# Fitting a minibinder to a charged, loop-edged surface

How do you grip a surface that water already suits so well? This site on 6-carboxy-5,6,7,8-tetrahydropterin synthase, from an unclassified Sphingomonas, combines arginine-rich helices with largely polar loops. A binder has to compensate for the water it strips from each polar group.

Target sequence: MRTLTGVGGIFCPAHRDLESRALHGHSWEVTAWFAGRPNAAHRQEQLAAILRRLDHTELGVELSWGEDIAQRIAERFNDSMCVQVDVSRPLERIYARWER

The starting design is a helical minibinder of 94 residues: SLEETAKQKKLAIEQPIKSLIAILTSIIVLIIEIAKGGPKSAKAKDAKEELQDDVKNAVGETQDYINMLKDKDPKFAKKLKPIAGIFKIIQALV

In silico complex, binder last:
């Protein structure tokens, strides 16, 4: 049996669409999943810090896909117990996932 | 299972090494940014925040591994406590 702990955050980057140059802010719902029964409050704070940093580093040309966002978040955790990151826009029914 | 516990113990040693590398990298970046634009520059302040985050993460991650293993191998989990203590000392300095 495997149990996972999920922590969530919202990533709302305010930057322009690559093709249109118009500012199109999209809210991404993020969930990071961990093995090992970690302190959930700590991991949620860690996720919030990662998301704040991504907002400051520009998503422009390099991070336009949900899959790339999920992978970058996983890389920022830099923790083998982080086993999955989900990034979604549920109202648009768009879902992306990184798995370890 | 004994296999799962052995894997978790391996990860519990590997993760602090990764954390230390991240901390050292962030210290080097901070030193470089201070030399370039001074300690109050935007890039130096950003590098200091990254260092503070790296150390906070190292403390929390090490504590998570201790808690994961304390009922499975309490002697091993006890050996991880000094590692958490070192990161807490570093946290107080930054």
């Amino acid at each position: 049996m495997r149990t996972l702990t999920g922590v969530g955050g919202i990533f709302c980057p305010a930057h322009r669409d690559l093709e249109s140059r118009a500012l199109h802010g999209h809210s991404w719902e993020v969930t990071a999943w961990f093995a090992g029964r970690p302190n959930a409050a700590h991991r949620q704070e860690q996720l919030a810090a990662i998301l704040r940093r991504l907002d400051h580093t520009e998503l422009g040309v390099e991070l336009s896909w949900g899959e790339d966002i999920a992978q970058r978040i996983a890389e920022r955790f830099n923790d083998s117990m982080c086993v999955q990151v989900d990034v979604s826009r549920p109202l648009e029914r768009i879902y992306a996932r990184w798995e370890r | 299972s004994l296999e799962e516990t052995a894997k978790q113990k391996k990860l519990a040693i590997e993760q602090p090494i990764k954390s230390l590398i991240a901390i050292l990298t962030s210290i080097i970046v901070l030193i470089i940014e201070i030399a370039k634009g001074g300690p109050k520059s935007a890039k130096a302040k950003d590098a200091k925040e990254e260092l503070q985050d790296d150390v906070k993460n190292a403390v929390g991650e090490t504590q998570d591994y201790i808690n994961m293993l304390k009922d499975k191998d309490p002697k091993f989990a006890k050996k991880l406590k000094p590692i958490a203590g070192i990161f807490k000392i570093i946290q107080a300095l930054v």

All structures and binding effects here are computed, with none measured in the lab. A script picks the mutations and builds each candidate on the running best.

## K18I+D46E+E61R

Binder Lys18 grazes target Asn78 and Ser80, and Asp46 pairs with target Arg53. Binder Glu61 forms a salt bridge with target Arg43 and a hydrogen bond to Gln46, near the like-charged Asp79.

The predicted consequence is greatly weakened binding, with no reliable pose. Arginine facing target Arg43 could be repelled, though the other mutations may also matter.

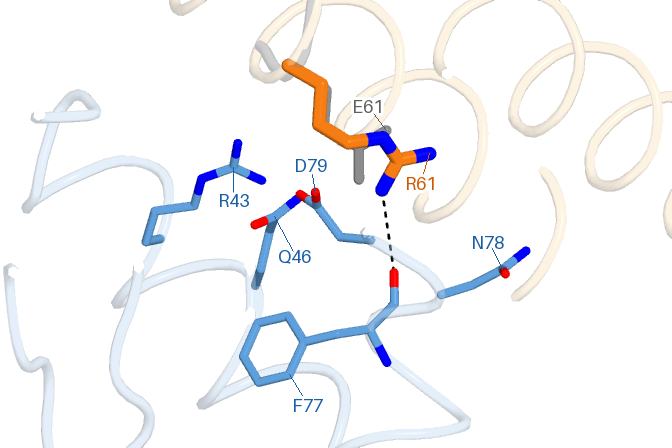
E61R near target Arg43, Gln46 and Asp79, with the old side chain gray, the new one orange and target residues blue. These views use one predicted model apiece and draw its polar contacts as dashes; the text follows the consensus of the predictions, so the two can differ.

## K18Y+D53Y+N57S

Binder Lys18 changes again, along with Asp53, which pairs with target Arg52, and Asn57, which rests against target Gln46.

The prediction reads as a much worse binder, without a convincing placement. Lost charge pairing or added bulk could be responsible.

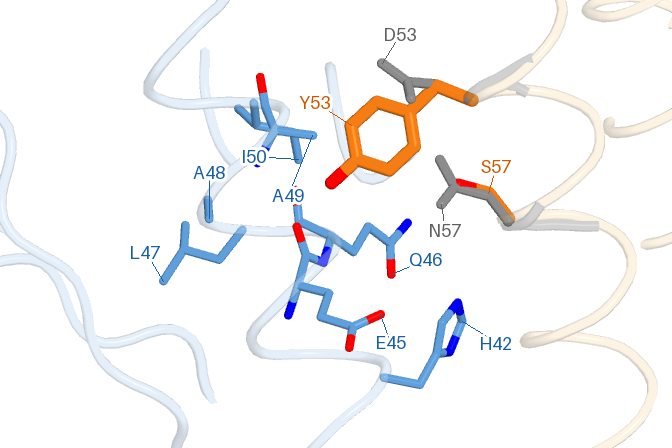
D53Y+N57S laid onto the earlier design's pose, near target His42, Gln46 and Ala49.

## Q15F

Binder Gln15, on helix 1, hydrogen-bonds to the backbone of target Asn78 and Ser80 and leans on Asp79.

Predicted affinity falls sharply relative to the running best, and the docking becomes uncertain. Phenylalanine's side chain cannot form those hydrogen bonds, which likely anchor helix 1.

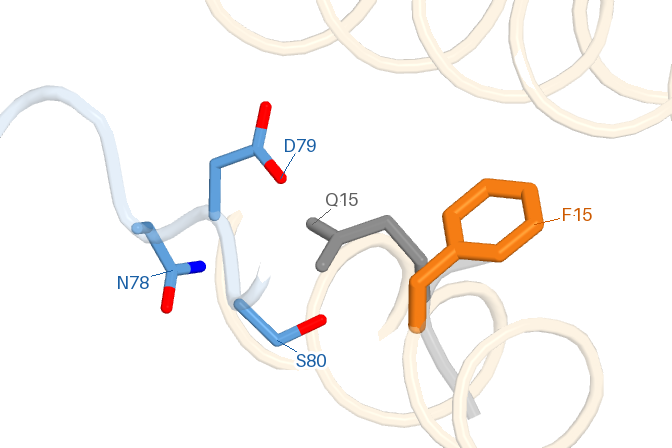
Q15F beside target Asn78, Asp79 and Ser80.

## Q15H+D64L

This candidate replaces the binder's loop-binding Gln15 and its Asp64, which touches target Pro38, hydrogen-bonds to the Asn39 backbone and pairs with Arg43.

The computed result is far weaker binding, and no trustworthy complex emerges. Leucine cannot reproduce aspartate's polar contacts, and histidine may not match glutamine's geometry.

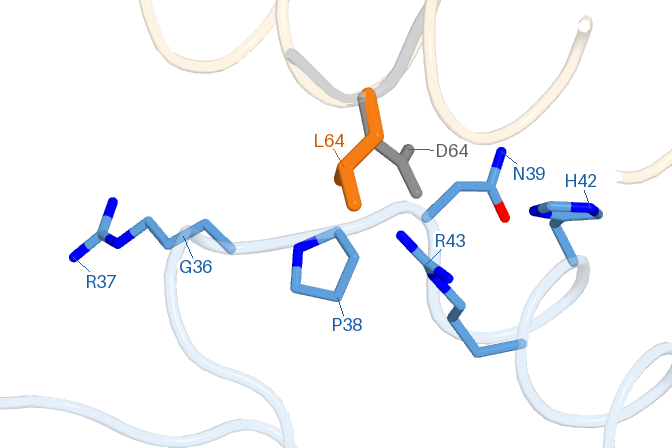
D64L laid onto the earlier design's pose, near target Pro38, Asn39 and Arg43.

## E49D+D53L+Y65E

Binder Glu49 and Asp53 both pair with target Arg52. Binder Tyr65 hydrogen-bonds to target Asp79 and lies against Met81.

This is expected to be a much poorer binder, and its placement is unresolved. One plausible cause is exchanging an aromatic ring for a negative charge beside target Asp79.

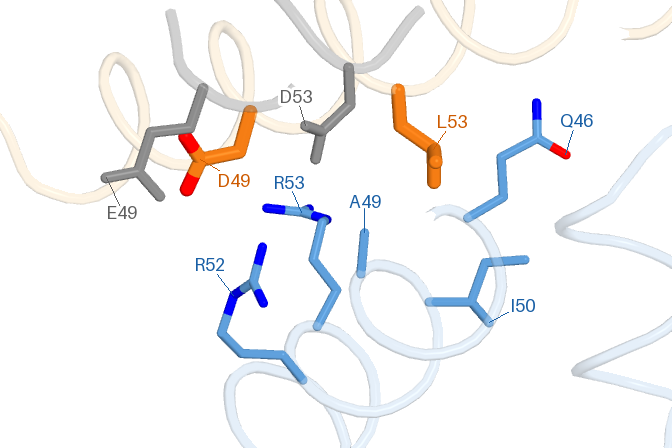
E49D+D53L near target Ala49, Arg52 and Arg53.

## K18E

Here the only change is to binder Lys18, which just brushes target Asn78 and Ser80.

Modelled affinity drops steeply, leaving no dependable pose. Such light contacts hardly explain the loss, though repulsion from target Asp79 might contribute.

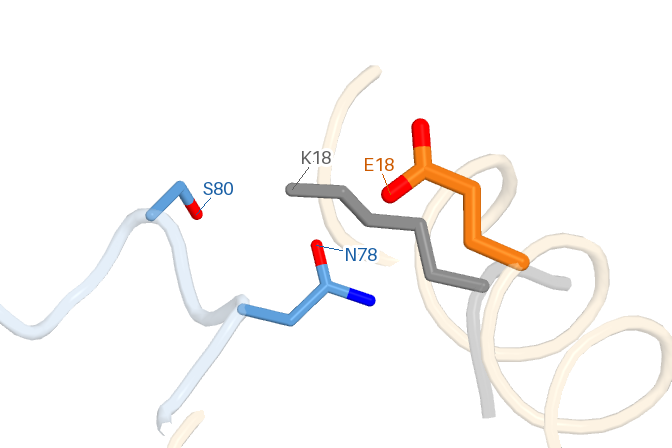
K18E beside target Asn78 and Ser80.

## A22N

Binder Ala22, on helix 1, has no consistent contact with the target.

The mutation strengthens predicted binding and is carried forward. Asn22 only skims target Asn78, while binder Glu61 loses its salt bridge to target Arg43, so the contacts leave the gain unexplained.

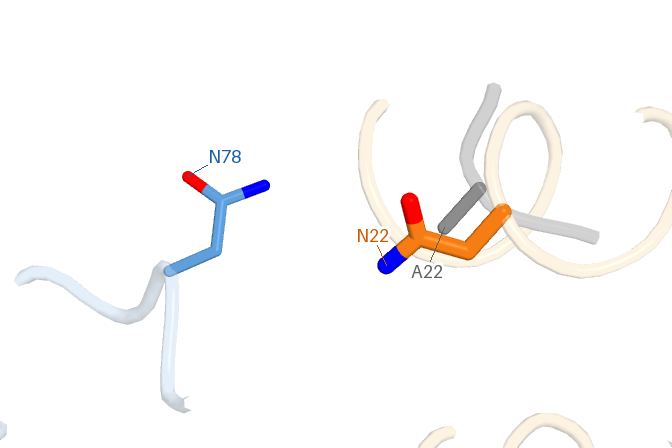
A22N beside target Asn78.

## G60Y+Y65W

On helix 2, binder Gly60 scarcely reaches target His42, while Tyr65 meets target Asp79 and Met81.

The prediction points to a better binder, and both mutations join the running best. Tyr60 settles against target Asn39 and His42. Trp65 keeps the old contacts, including the hydrogen bond, and adds target Ser80. Binder Asn57 gains a hydrogen bond to target His42, and Glu61 recovers its salt bridge. The larger side chains probably fill out the interface while still offering polar groups, though their contributions cannot be separated.

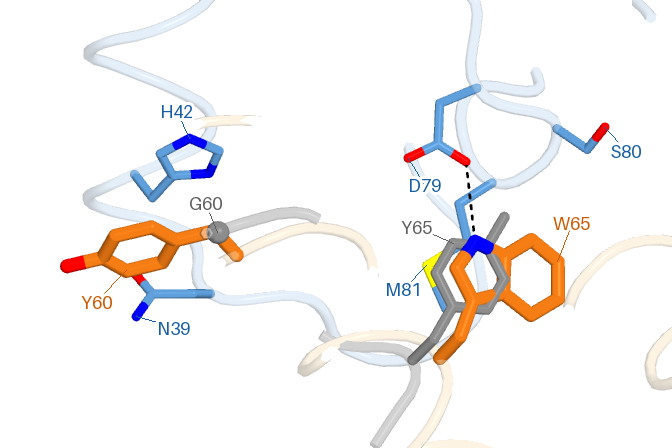
G60Y+Y65W with target Asn39, His42, Asp79, Ser80 and Met81.

## K18T

In the running best, binder Lys18 lies against target Asn78.

Computed affinity decreases markedly. The shorter Thr18 hardly reaches that residue. Since a neutral replacement also hurts, lysine's length, its positive charge or both seem to matter.

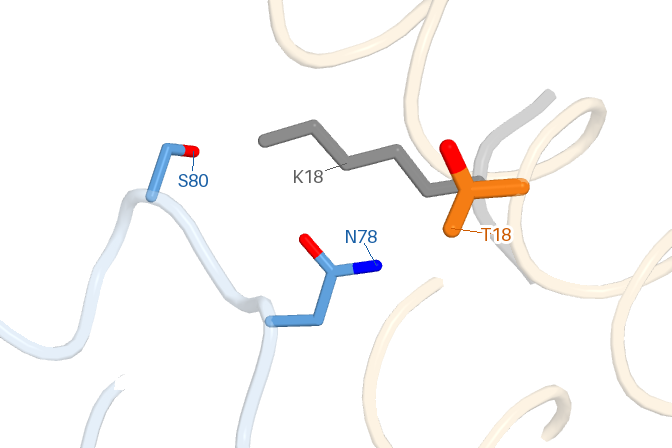
K18T beside target Asn78 and Ser80.

## E49P

Binder Glu49 forms a salt bridge with target Arg52.

The modelled consequence is roughly preserved binding, and the running best stays as it is. Pro49 merely grazes target Arg53. The bridge appears dispensable, and even proline, usually awkward in a helix, seems tolerated.

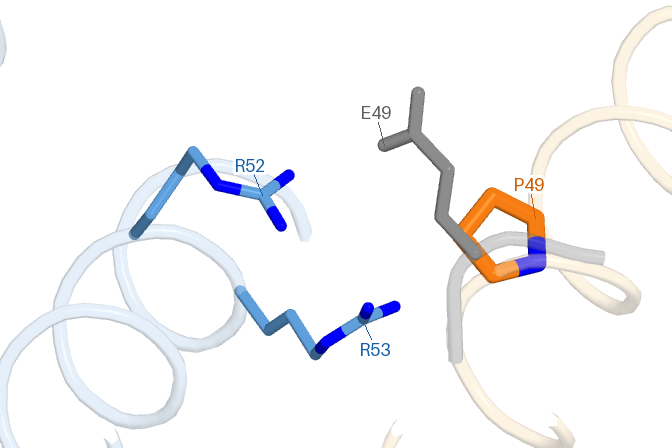
E49P near target Arg52 and Arg53.

## E4M+E49N+K56N

Binder Glu4 has no lasting target contact, Glu49 pairs with target Arg52, and Lys56 pairs with target Glu45.

The computed verdict is a far worse binder, with no credible docking. Because position 49 tolerates proline, losing Lys56 is the leading suspect, although it is not tested alone.

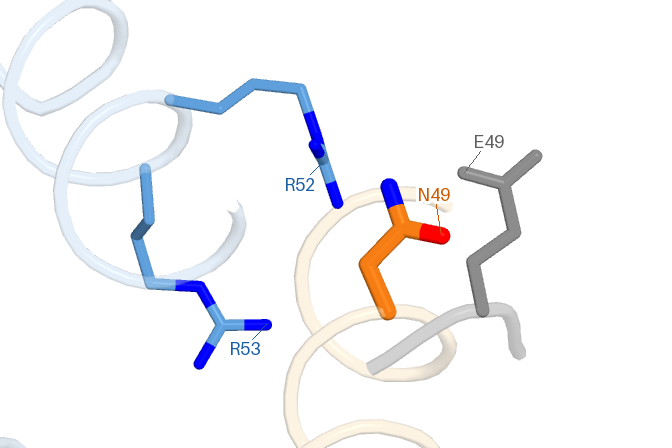
E49N near target Arg52 and Arg53.

## E4L+E61H

Binder Glu4, still without a steady partner, changes alongside Glu61, which bonds to target Arg43 and Gln46 near Asp79.

Predicted affinity is about maintained, and neither mutation is kept. Leu4 finds no partner either. His61 gives up the salt bridge but hydrogen-bonds to target Gln46 and rests on Asp79. Relief from charge repulsion may offset the lost attraction.

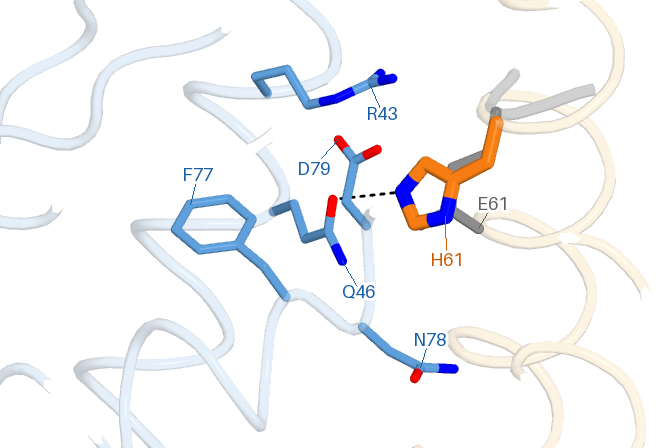
E61H among target Arg43, Gln46 and Asp79.

## L11E+E61D+I90L

Binder Leu11 touches target Ser80, and Glu61 engages target Arg43 and Gln46. Ile90, on binder helix 3, makes no regular target contact.

Together the mutations strengthen predicted binding, and all are carried forward. Glu11 still touches target Ser80, and Leu90 stays out of the interface. Asp61 keeps the bridge to target Arg43 and hydrogen-bonds to His42 instead of Gln46, while binder Glu49 lets go of target Arg52. The shorter acid may fit better, but the credit belongs to the set.

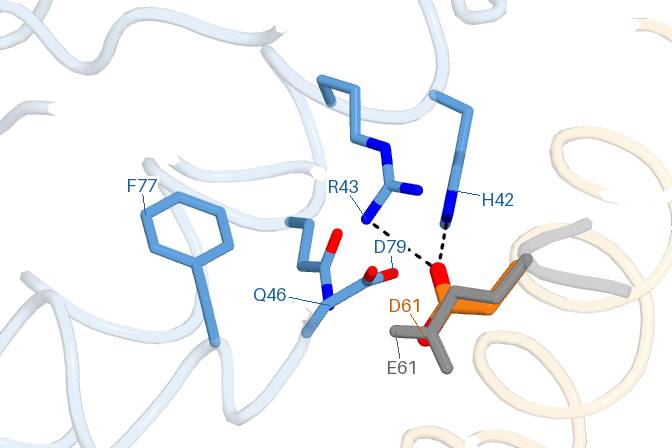
E61D among target His42, Arg43, Gln46 and Asp79.

## E11M+D53E

Binder Glu11 sits against target Ser80, and binder Asp53 now pairs with target Arg53.

This candidate is predicted to be a much weaker binder. Both replacements keep those contacts, but binder Asp61 loses its hydrogen bond to target His42 as binder Asn57 gains one. These modest shifts do not readily explain so large a loss.

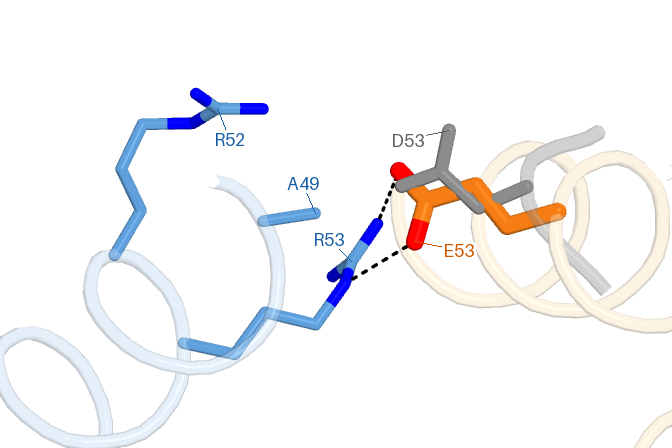
D53E near target Ala49, Arg52 and Arg53.

## Q15H+D61W

Binder Gln15 holds the backbone of target Asn78 and touches Asp79, while Asp61 bonds to target His42 and Arg43.

Expected affinity falls far below that of the running best. His15 only brushes target Asn78, and Trp61 trades polar bonds for contact with target Asp79 and Met81. Binder Trp65 also loses its hydrogen bond. The new packing apparently cannot replace that polar network.

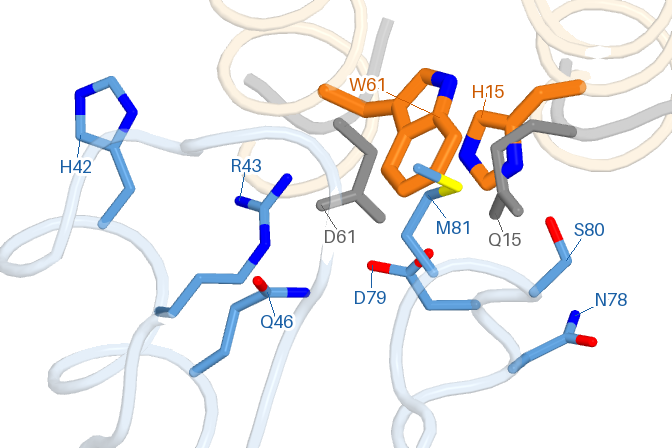
Q15H+D61W with target His42, Arg43, Asn78, Asp79 and Met81.

## E11K+E49F

Binder Glu11 contacts target Ser80, and Glu49 now only skims target Arg53.

The result is greatly weakened binding in the prediction. Lys11 still meets target Ser80, and Phe49 has no stable partner. Binder Asp61 loses its bond to target His42, and Trp65 its contact with target Ser80. Charge reversal at position 11 or an exposed phenylalanine could be at fault.

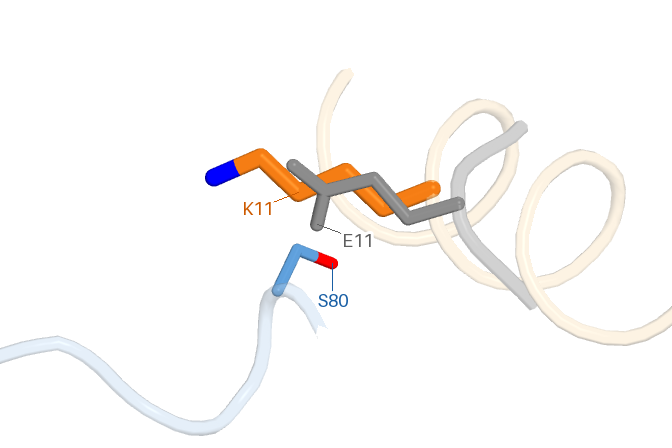
E11K beside target Ser80.

## D61N

Binder Asp61 hydrogen-bonds to target His42 and pairs with Arg43, close to the negative Asp79.

This is computed to be a roughly neutral change, and it is not kept. Asn61 hydrogen-bonds to target His42, Arg43 and Asp79, suggesting that a neutral amide can serve about as well as an acid between opposite charges.

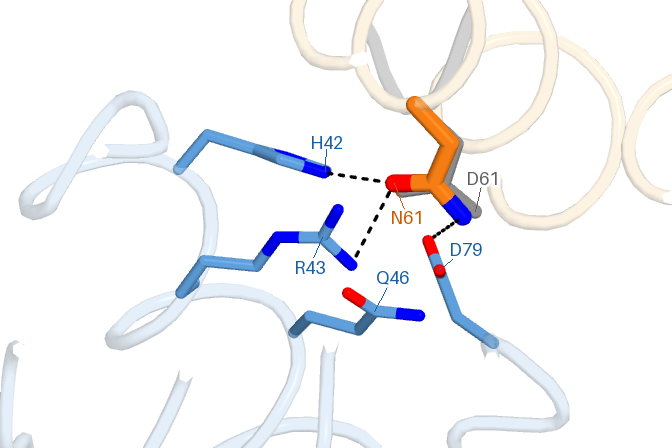
D61N among target His42, Arg43, Gln46 and Asp79.

## What this target wants

The overall best design is L11E+A22N+G60Y+E61D+Y65W+I90L. It is predicted to bind far better than the starting design, with a confidently modelled interface.

Final sequence: SLEETAKQKKEAIEQPIKSLINILTSIIVLIIEIAKGGPKSAKAKDAKEELQDDVKNAVYDTQDWINMLKDKDPKFAKKLKPIAGIFKILQALV

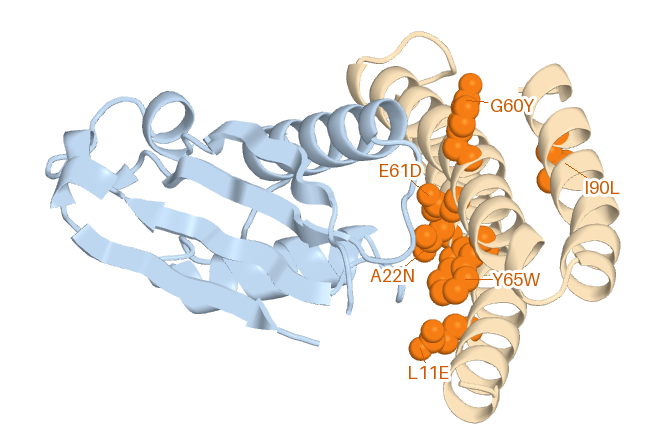
The final complex, with the target pale blue, the binder pale orange and side chains that differ from the start as orange spheres.

On binder helix 1, the predictions favor Gln15 for hydrogen bonding to the target's loop backbone, and the long, positive Lys18 against target Asn78. Single mutations support both, as well as Asn22. The case for Glu11 rests on combined changes.

On binder helix 2, they favor aromatics with polar groups, tested as a pair: Tyr60 against target His42, and Trp65 along target Asp79 to Met81. Binder Met68 adds nonpolar contact with target Gly36 and Met81. Position 61 suits a modestly sized hydrogen-bonding side chain, and negative charge is optional.

The favored design also matches charges: binder Glu50 and Asp53 with target Arg53, binder Lys56 with target Glu45, and binder Asp64 with target Arg43. None of these is tested alone, while the bridge from binder Glu49 appears expendable.

The predictions argue most directly against replacing binder Gln15 or Lys18. On the weaker evidence of combined mutations, they also discourage arginine or tryptophan at binder position 61, lysine or methionine at 11, and changes to Asp53, Lys56 or Asp64.